Side chain by side chain: a minibinder for a BlaI/MecI/CopY family regulator

The target is a clostridial transcriptional regulator of the BlaI/MecI/CopY family. Its binding site is mostly helical, drawing on residues near the N-terminus and along the C-terminal stretch.

Target sequence: MSRNHFNELSPCEALIMKLIWEAPQDIPVQELIDQLRDDYGKEYARTTVVTFVGKLKDKRFVDTYRKGKSAFIHPLRSEEEYRRQLLKEEADFWFNGKAVDMVASICESQKLEDDEIKRIKKILNGLNK

The starting design, a 76-residue minibinder: SKDEEAKRKTKTIVAAAFLLVALAPSGEMSNKTAIKGLKGLIKKAEDMLAKEKNPEIRGMLERAKSFAQSLIELLL

The two are predicted to dock like this:
Amino acid sequence: MSRNHFNELSPCEALIMKLIWEAPQDIPVQELIDQLRDDYGKEYARTTVVTFVGKLKDKRFVDTYRKGKSAFIHPLRSEEEYRRQLLKEEADFWFNGKAVDMVASICESQKLEDDEIKRIKKILNGLNK
Amino acid sequence: SKDEEAKRKTKTIVAAAFLLVALAPSGEMSNKTAIKGLKGLIKKAEDMLAKEKNPEIRGMLERAKSFAQSLIELLL
Repeated sequence: MSRNHFNELSPCEALIMKLIWEAPQDIPVQELIDQLRDDYGKEYARTTVVTFVGKLKDKRFVDTYRKGKSAFIHPLRSEEEYRRQLLKEEADFWFNGKAVDMVASICESQKLEDDEIKRIKKILNGLNK
Repeated sequence: SKDEEAKRKTKTIVAAAFLLVALAPSGEMSNKTAIKGLKGLIKKAEDMLAKEKNPEIRGMLERAKSFAQSLIELLL
């Protein structure tokens, strides 16, 4: 747990990054606050959001800058890169990156059909890209 | 052993989380159904944590929970 917190996003950080990635341009901090409230029901104080953005900046996920009176957030890494890295790191940790071992674990406890197993393998192999 | 069984169950939780994420984008399972499944896996990990005393296994369970929660946020 603690080892992975340094190099991967907490759930709250992941939600915030999703909003940053979905924005068509660099998102102002106030718009991020508004979307968290309006779209996800997360009523965070501005200082709380600024703290999370600071953690994302420390982790090299974003950069920030000011334009006039507004603070803006620019993503340094894409959502696809993060998703791929997250899934690869967890697969490496739990199964040494061996899709066969993960499928074996599922089969031992879930009794999957052969076509389901093939689909899982195809998806997992795609994660190495 | 009891510890090896707990480790295997934790790996099964993680494998199930991978399966839910793999099926949601394919259109065979909605994101809402996948999120419900992930919440169930978190609950299972929490139930195991309530009884687990071994620090290594508790750490594995916490990591599995954190992973499932991160997947929920990516599917929202």

All structures and outcomes here are computed predictions of the interface, not measurements. Each variant is made from the best design so far and compared with it, and its substitutions carry forward only if it ranks better.

The first variant is p.Glu73Ile, in binder helix 3. The starting design cannot be placed reliably on the target, so the glutamate's contacts are unknown. Predicted affinity increases greatly, and the substitution is kept. Ile73 rests against target Ala14 and Leu15, a nonpolar patch that probably suits a hydrocarbon side chain better than a charged one.

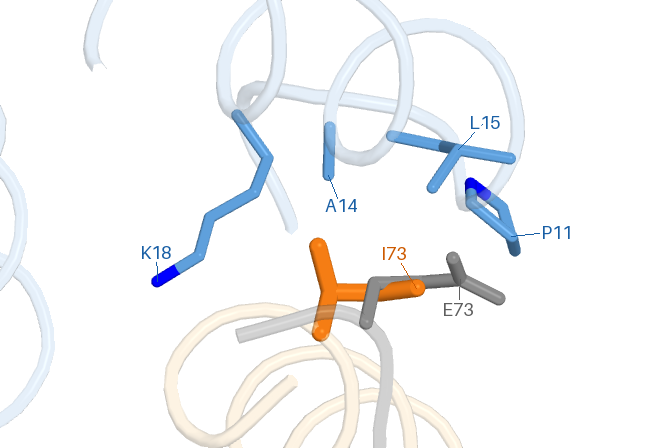
p.Glu73Ile, with the old side chain in gray, the new one in orange, and target Pro11, Ala14, Leu15 and Lys18 in blue. Each close-up shows one of several predicted models, with close polar atoms joined by dashes; some don't hold up in repeat predictions, and the text doesn't count them.

In p.Thr12Ile + p.Ser66Arg, the helix 1 threonine starts against target Ser109, while the helix 3 serine grazes target Asn7. The ranking hardly moves. Ile12 touches target Ser105 and Ser109, and Arg66 only brushes Glu8. These polar partners may offer isoleucine little reward, and the arginine forms no salt bridge.

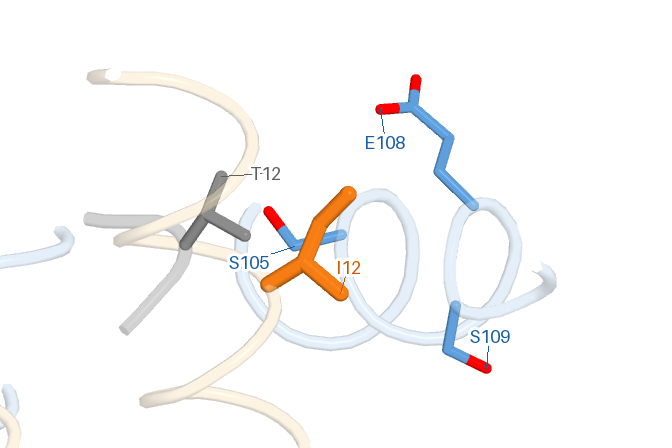
p.Thr12Ile beside target Ser105, Glu108 and Ser109.

Next, p.Phe67Lys replaces a helix 3 ring that lies against target Leu86, Leu87 and Glu90. The modelled interaction gets much weaker. Lys67 forms salt bridges with target Glu8 and Glu90 but leaves both leucines, and binder Val14 and Phe18 lose contact with target Phe95. The charge pairs apparently cannot repay the lost hydrophobic packing.

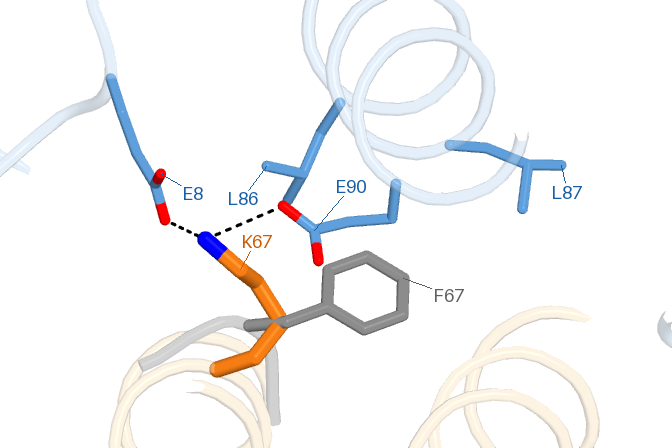
p.Phe67Lys among target Glu8, Leu86, Leu87 and Glu90.

The variant p.Val14Tyr + p.Glu28Trp changes a helix 1 valine touching target Trp94 and Phe95, and a loop glutamate with no consistent partner. It ranks far worse, and the binder's placement becomes uncertain. Tyrosine may be too bulky for the valine's space, though the two substitutions are not tested separately.

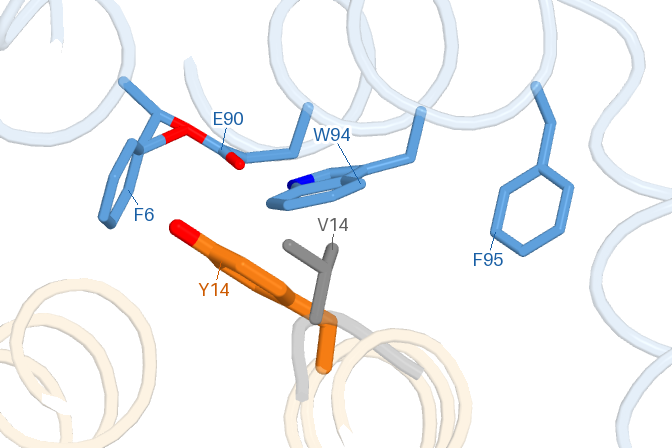
p.Val14Tyr with target Phe6, Glu90, Trp94 and Phe95.

In helix 3, p.Ala64Gly trims an alanine that meets target Trp94. Predicted affinity is essentially unchanged. Glycine only skims the ring, but binder Lys11 and Ala15 gain contact with target Phe95, which may compensate.

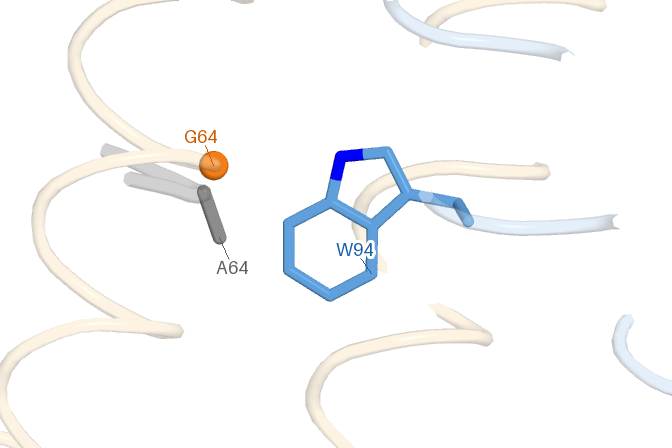
p.Ala64Gly next to target Trp94.

With p.Val14Lys + p.Ala15Gly, two helix 1 neighbors change: the valine against target Trp94 and Phe95, and the alanine against target Ile106. This is a far poorer predicted binder, with no dependable placement. A charge beside the aromatic rings could be costly, and glycine could loosen the helix; either or both may be responsible.

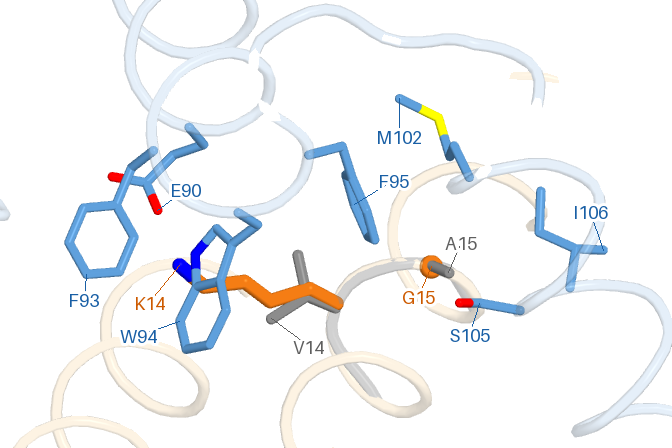
p.Val14Lys + p.Ala15Gly laid onto the earlier design's pose, near target Trp94, Phe95, Met102 and Ile106.

The pair p.Leu19Phe + p.Met60Leu alters a helix 1 contact with target Ile106 and a helix 3 contact with target Trp94. It ranks about the same. Both contacts survive, and Leu60 also reaches target Phe93, suggesting that these positions accept more than one hydrophobic shape.

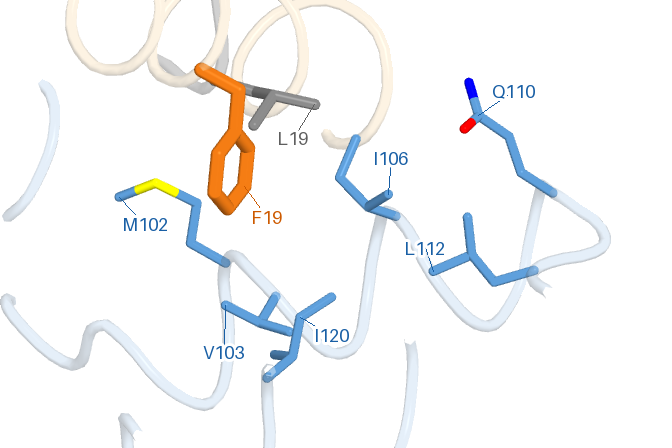
p.Leu19Phe with target Met102, Ile106 and Ile120.

In p.Ala16Trp + p.Pro25Glu, neither of the original helix 1 residues contacts the target consistently. The modelled interaction gets stronger, and both substitutions carry forward. Trp16 lies against target Ile106 and hydrogen bonds to Ser109, while Glu25 forms a salt bridge with target Arg83. Binder Ala15 also gains target Phe95 and Met102, and binder Val21 gains target Leu127. Putting two idle positions to work probably helps, as might removing a helical proline, but the credit cannot be divided.

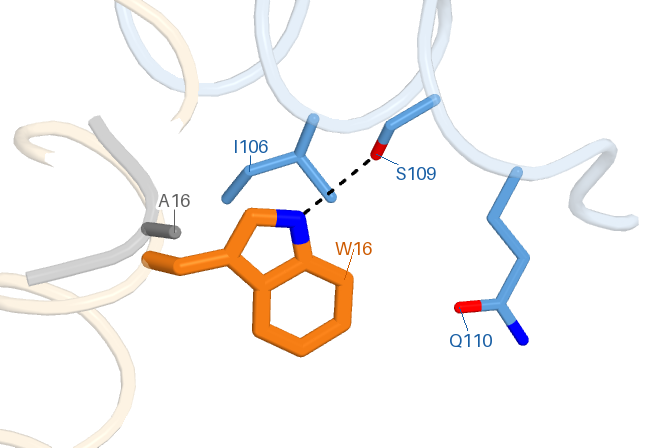
p.Ala16Trp beside target Ile106, Ser109 and Gln110.

Also in helix 1, p.Lys2Pro + p.Val21Tyr replaces a lysine with no regular partner and the valine touching target Leu127. Predicted affinity holds about level. Tyr21 retains that contact, adds target Leu87 and hydrogen bonds to Arg83. Binder Glu25 loses its packing against that arginine, so gains and losses may cancel.

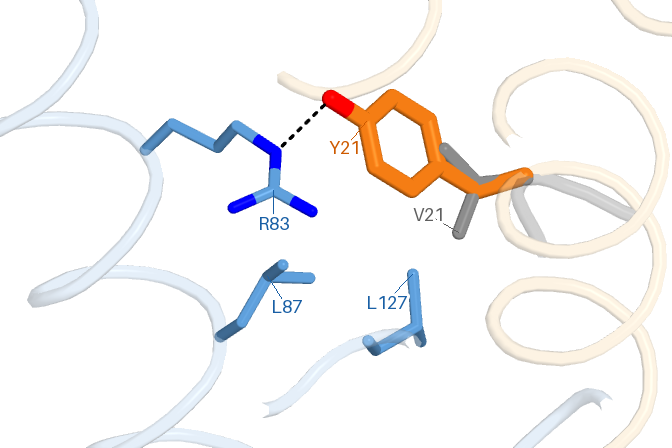
p.Val21Tyr with target Arg83, Leu87 and Leu127.

One position along, p.Ala22Tyr enlarges an alanine nestled against target Ile123 and Leu127. The variant ranks worse. Tyrosine keeps both partners, but binder Leu19 loses target Ile120 and Leu124, and binder Val21 loses Leu127. The large ring seems to prop the helices apart.

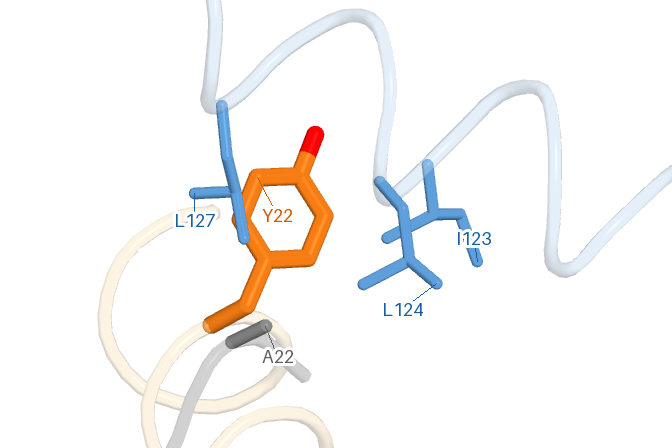
p.Ala22Tyr near target Ile123, Leu124 and Leu127.

The substitution p.Gly59Ser falls at a helix 3 position without any lasting target contact. The modelled interaction stays much as it was. Serine finds no steady partner either, which likely explains the result.

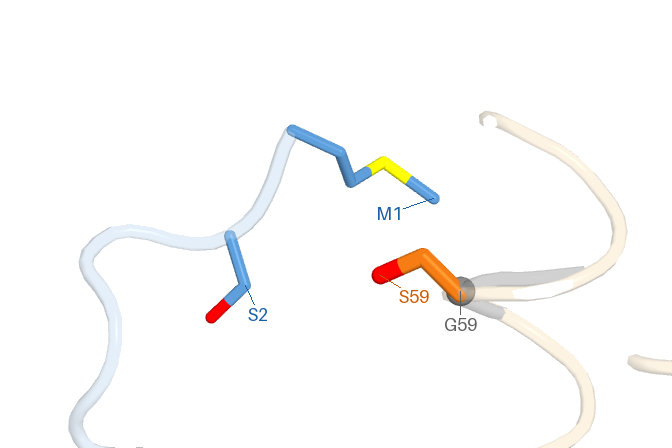
p.Gly59Ser with target Met1 and Ser2.

At the end of helix 3, p.Leu74Phe replaces a leucine that touches target Glu79, Tyr82 and Arg83 and makes a backbone hydrogen bond to target Lys18. The two designs rank alike. Phenylalanine preserves the hydrogen bond and trades target Glu79 for Leu86, apparently an even exchange.

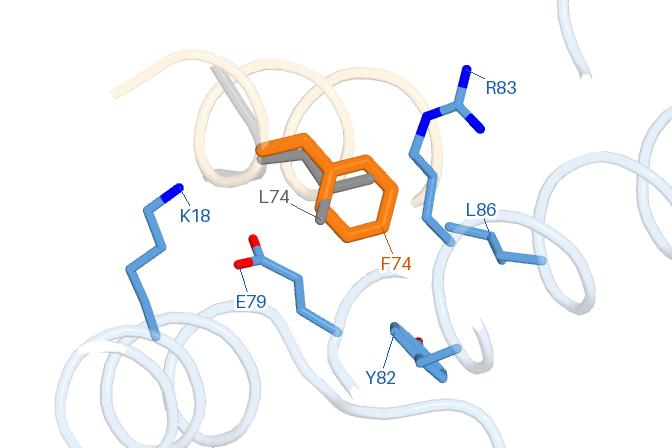
p.Leu74Phe among target Lys18, Glu79, Tyr82, Arg83 and Leu86.

A charge reversal, p.Arg63Glu, changes a helix 3 arginine that forms a salt bridge with target Glu90 and leans on Phe93 and Trp94. Predicted affinity shows little change. Glu63 gives up those partners and touches target Phe6 instead. The contacts do not explain why this is tolerated.

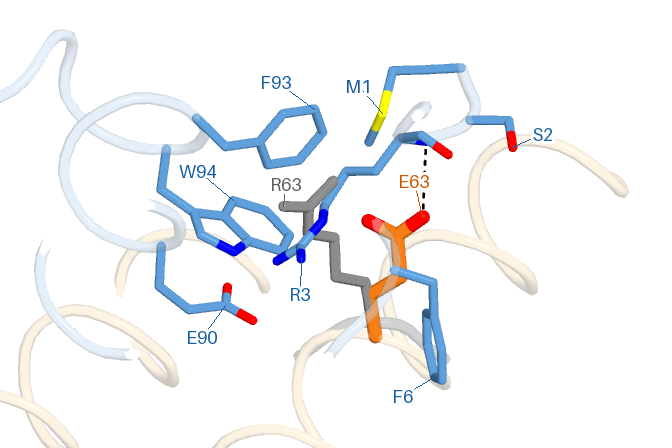
p.Arg63Glu with target Phe6, Glu90, Phe93 and Trp94.

Back in helix 1, p.Glu25Asp shortens the acid paired with target Arg83. The result is a comparable predicted binder. Aspartate maintains the salt bridge and touches target Leu127, so the exact side chain length appears unimportant.

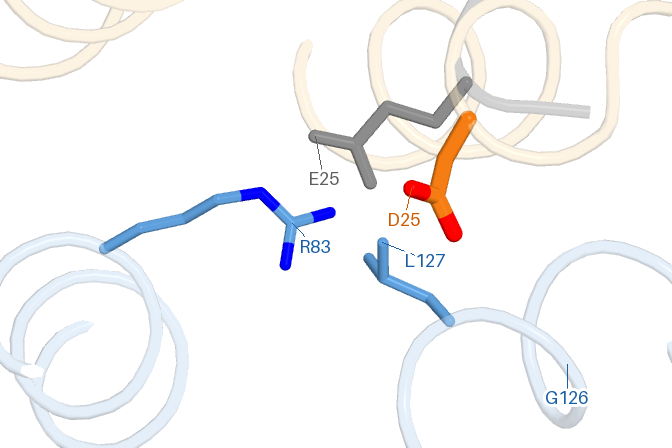
p.Glu25Asp near target Arg83, Gly126 and Leu127.

The variant p.Ser70Lys replaces a helix 3 serine in only glancing contact with target Leu9, Tyr82 and Leu86. Predicted affinity increases, making this the best design so far. Lys70 runs along target Pro11, Ala14 and Leu86 and hydrogen bonds to the backbone of Leu9, while binder Ile73 also gains Pro11. Lysine probably serves twice, filling space with its hydrocarbon stem and reaching a backbone carbonyl with its amine.

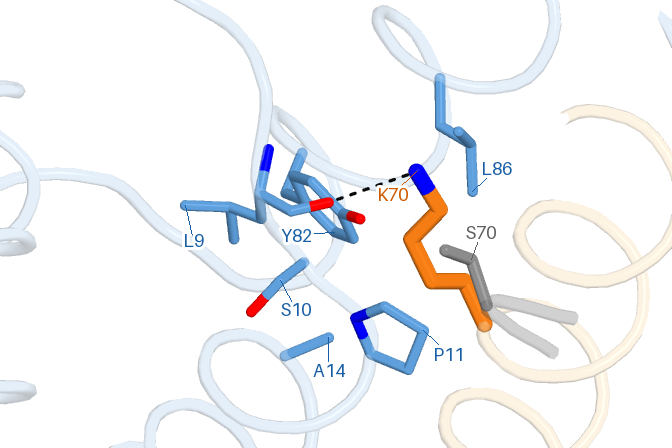
p.Ser70Lys among target Leu9, Pro11, Ala14 and Leu86.

In p.Glu28Tyr + p.Phe67Asn, the loop glutamate by now has a salt bridge with target Arg119, and the phenylalanine sits against target Leu86, Leu87 and Glu90. Predicted affinity decreases sharply. Tyr28 has no stable partner, Asn67 scarcely reaches target Leu86 and Glu90, and helix 1 loses contacts too. Removing the ring is a likely cause, given p.Phe67Lys, though the broken salt bridge may contribute.

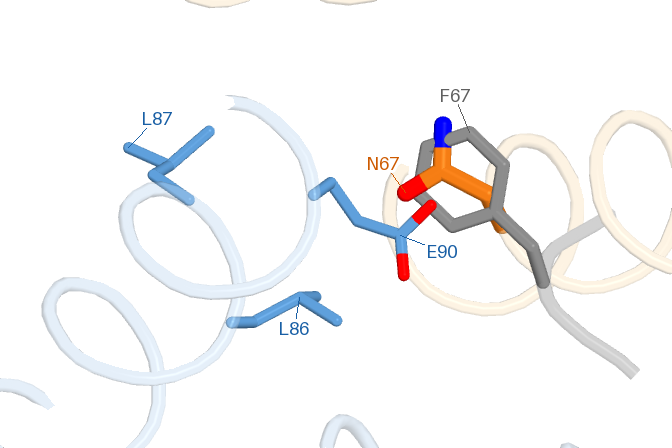
p.Phe67Asn with target Leu86, Leu87 and Glu90.

The substitution p.Ile73Gln changes the helix 3 isoleucine now touching target Pro11, Ala14, Leu15 and Lys18. This is a poorer predicted binder. Glutamine keeps only Leu15, and binder Lys70, Leu74 and Leu76 lose their respective contacts with target Ala14, Lys18 and Tyr40. Like the original glutamate, it seems too polar for this patch.

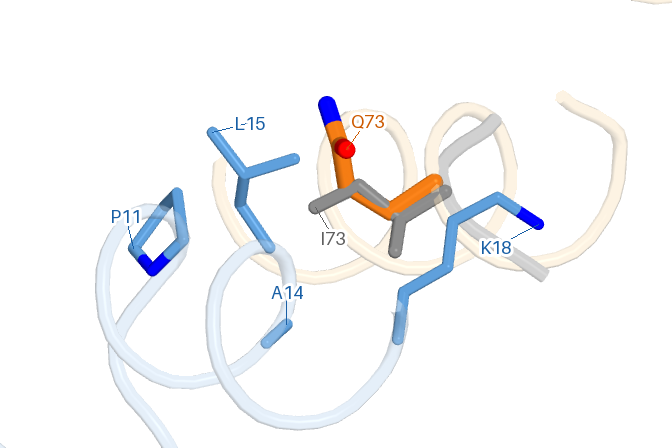
p.Ile73Gln beside target Pro11, Ala14, Leu15 and Lys18.

The best design overall carries p.Ala16Trp + p.Pro25Glu + p.Ser70Lys + p.Glu73Ile. It ranks far better than the start, and its interface is predicted with confidence.

Its sequence: SKDEEAKRKTKTIVAWAFLLVALAESGEMSNKTAIKGLKGLIKKAEDMLAKEKNPEIRGMLERAKSFAQKLIILLL

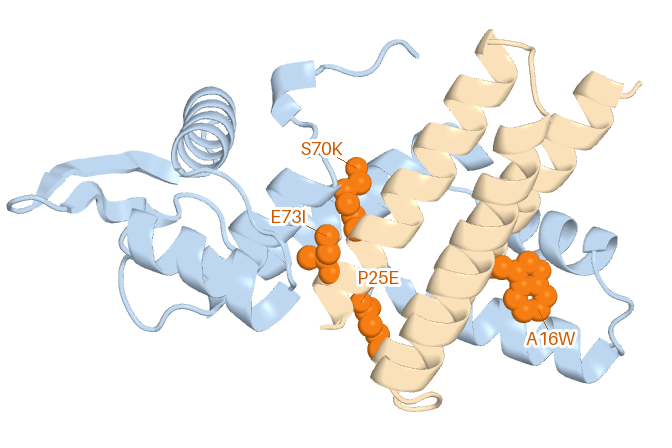
The final complex, with the target in pale blue, the binder in pale orange, and side chains that differ from the start as orange spheres.

Against this target, the predictions favor a largely hydrophobic face built from binder helices 1 and 3. On helix 3, they favor isoleucine at 73 for the patch around target Ala14 and Leu15, phenylalanine at 67 for target Leu86 and Leu87, and a long hydrogen bond donor, lysine, at 70. On helix 1, they favor compact nonpolar residues at 14, 15 and 22, surrounding binder Phe18, which makes broad contact but is never varied. Tryptophan at 16 and an acid at 25, facing target Arg83, are favored as a pair.

Binder positions 19, 60 and 74 accept the other hydrophobic residues tried, and 59, 63 and 64 also tolerate change. The predictions argue against polar replacements at 67 or 73 and bulk at 22, and, on the evidence of paired substitutions, against bulk or charge at 14 and glycine at 15. They favor polar contacts that add to the hydrophobic packing over those that replace it.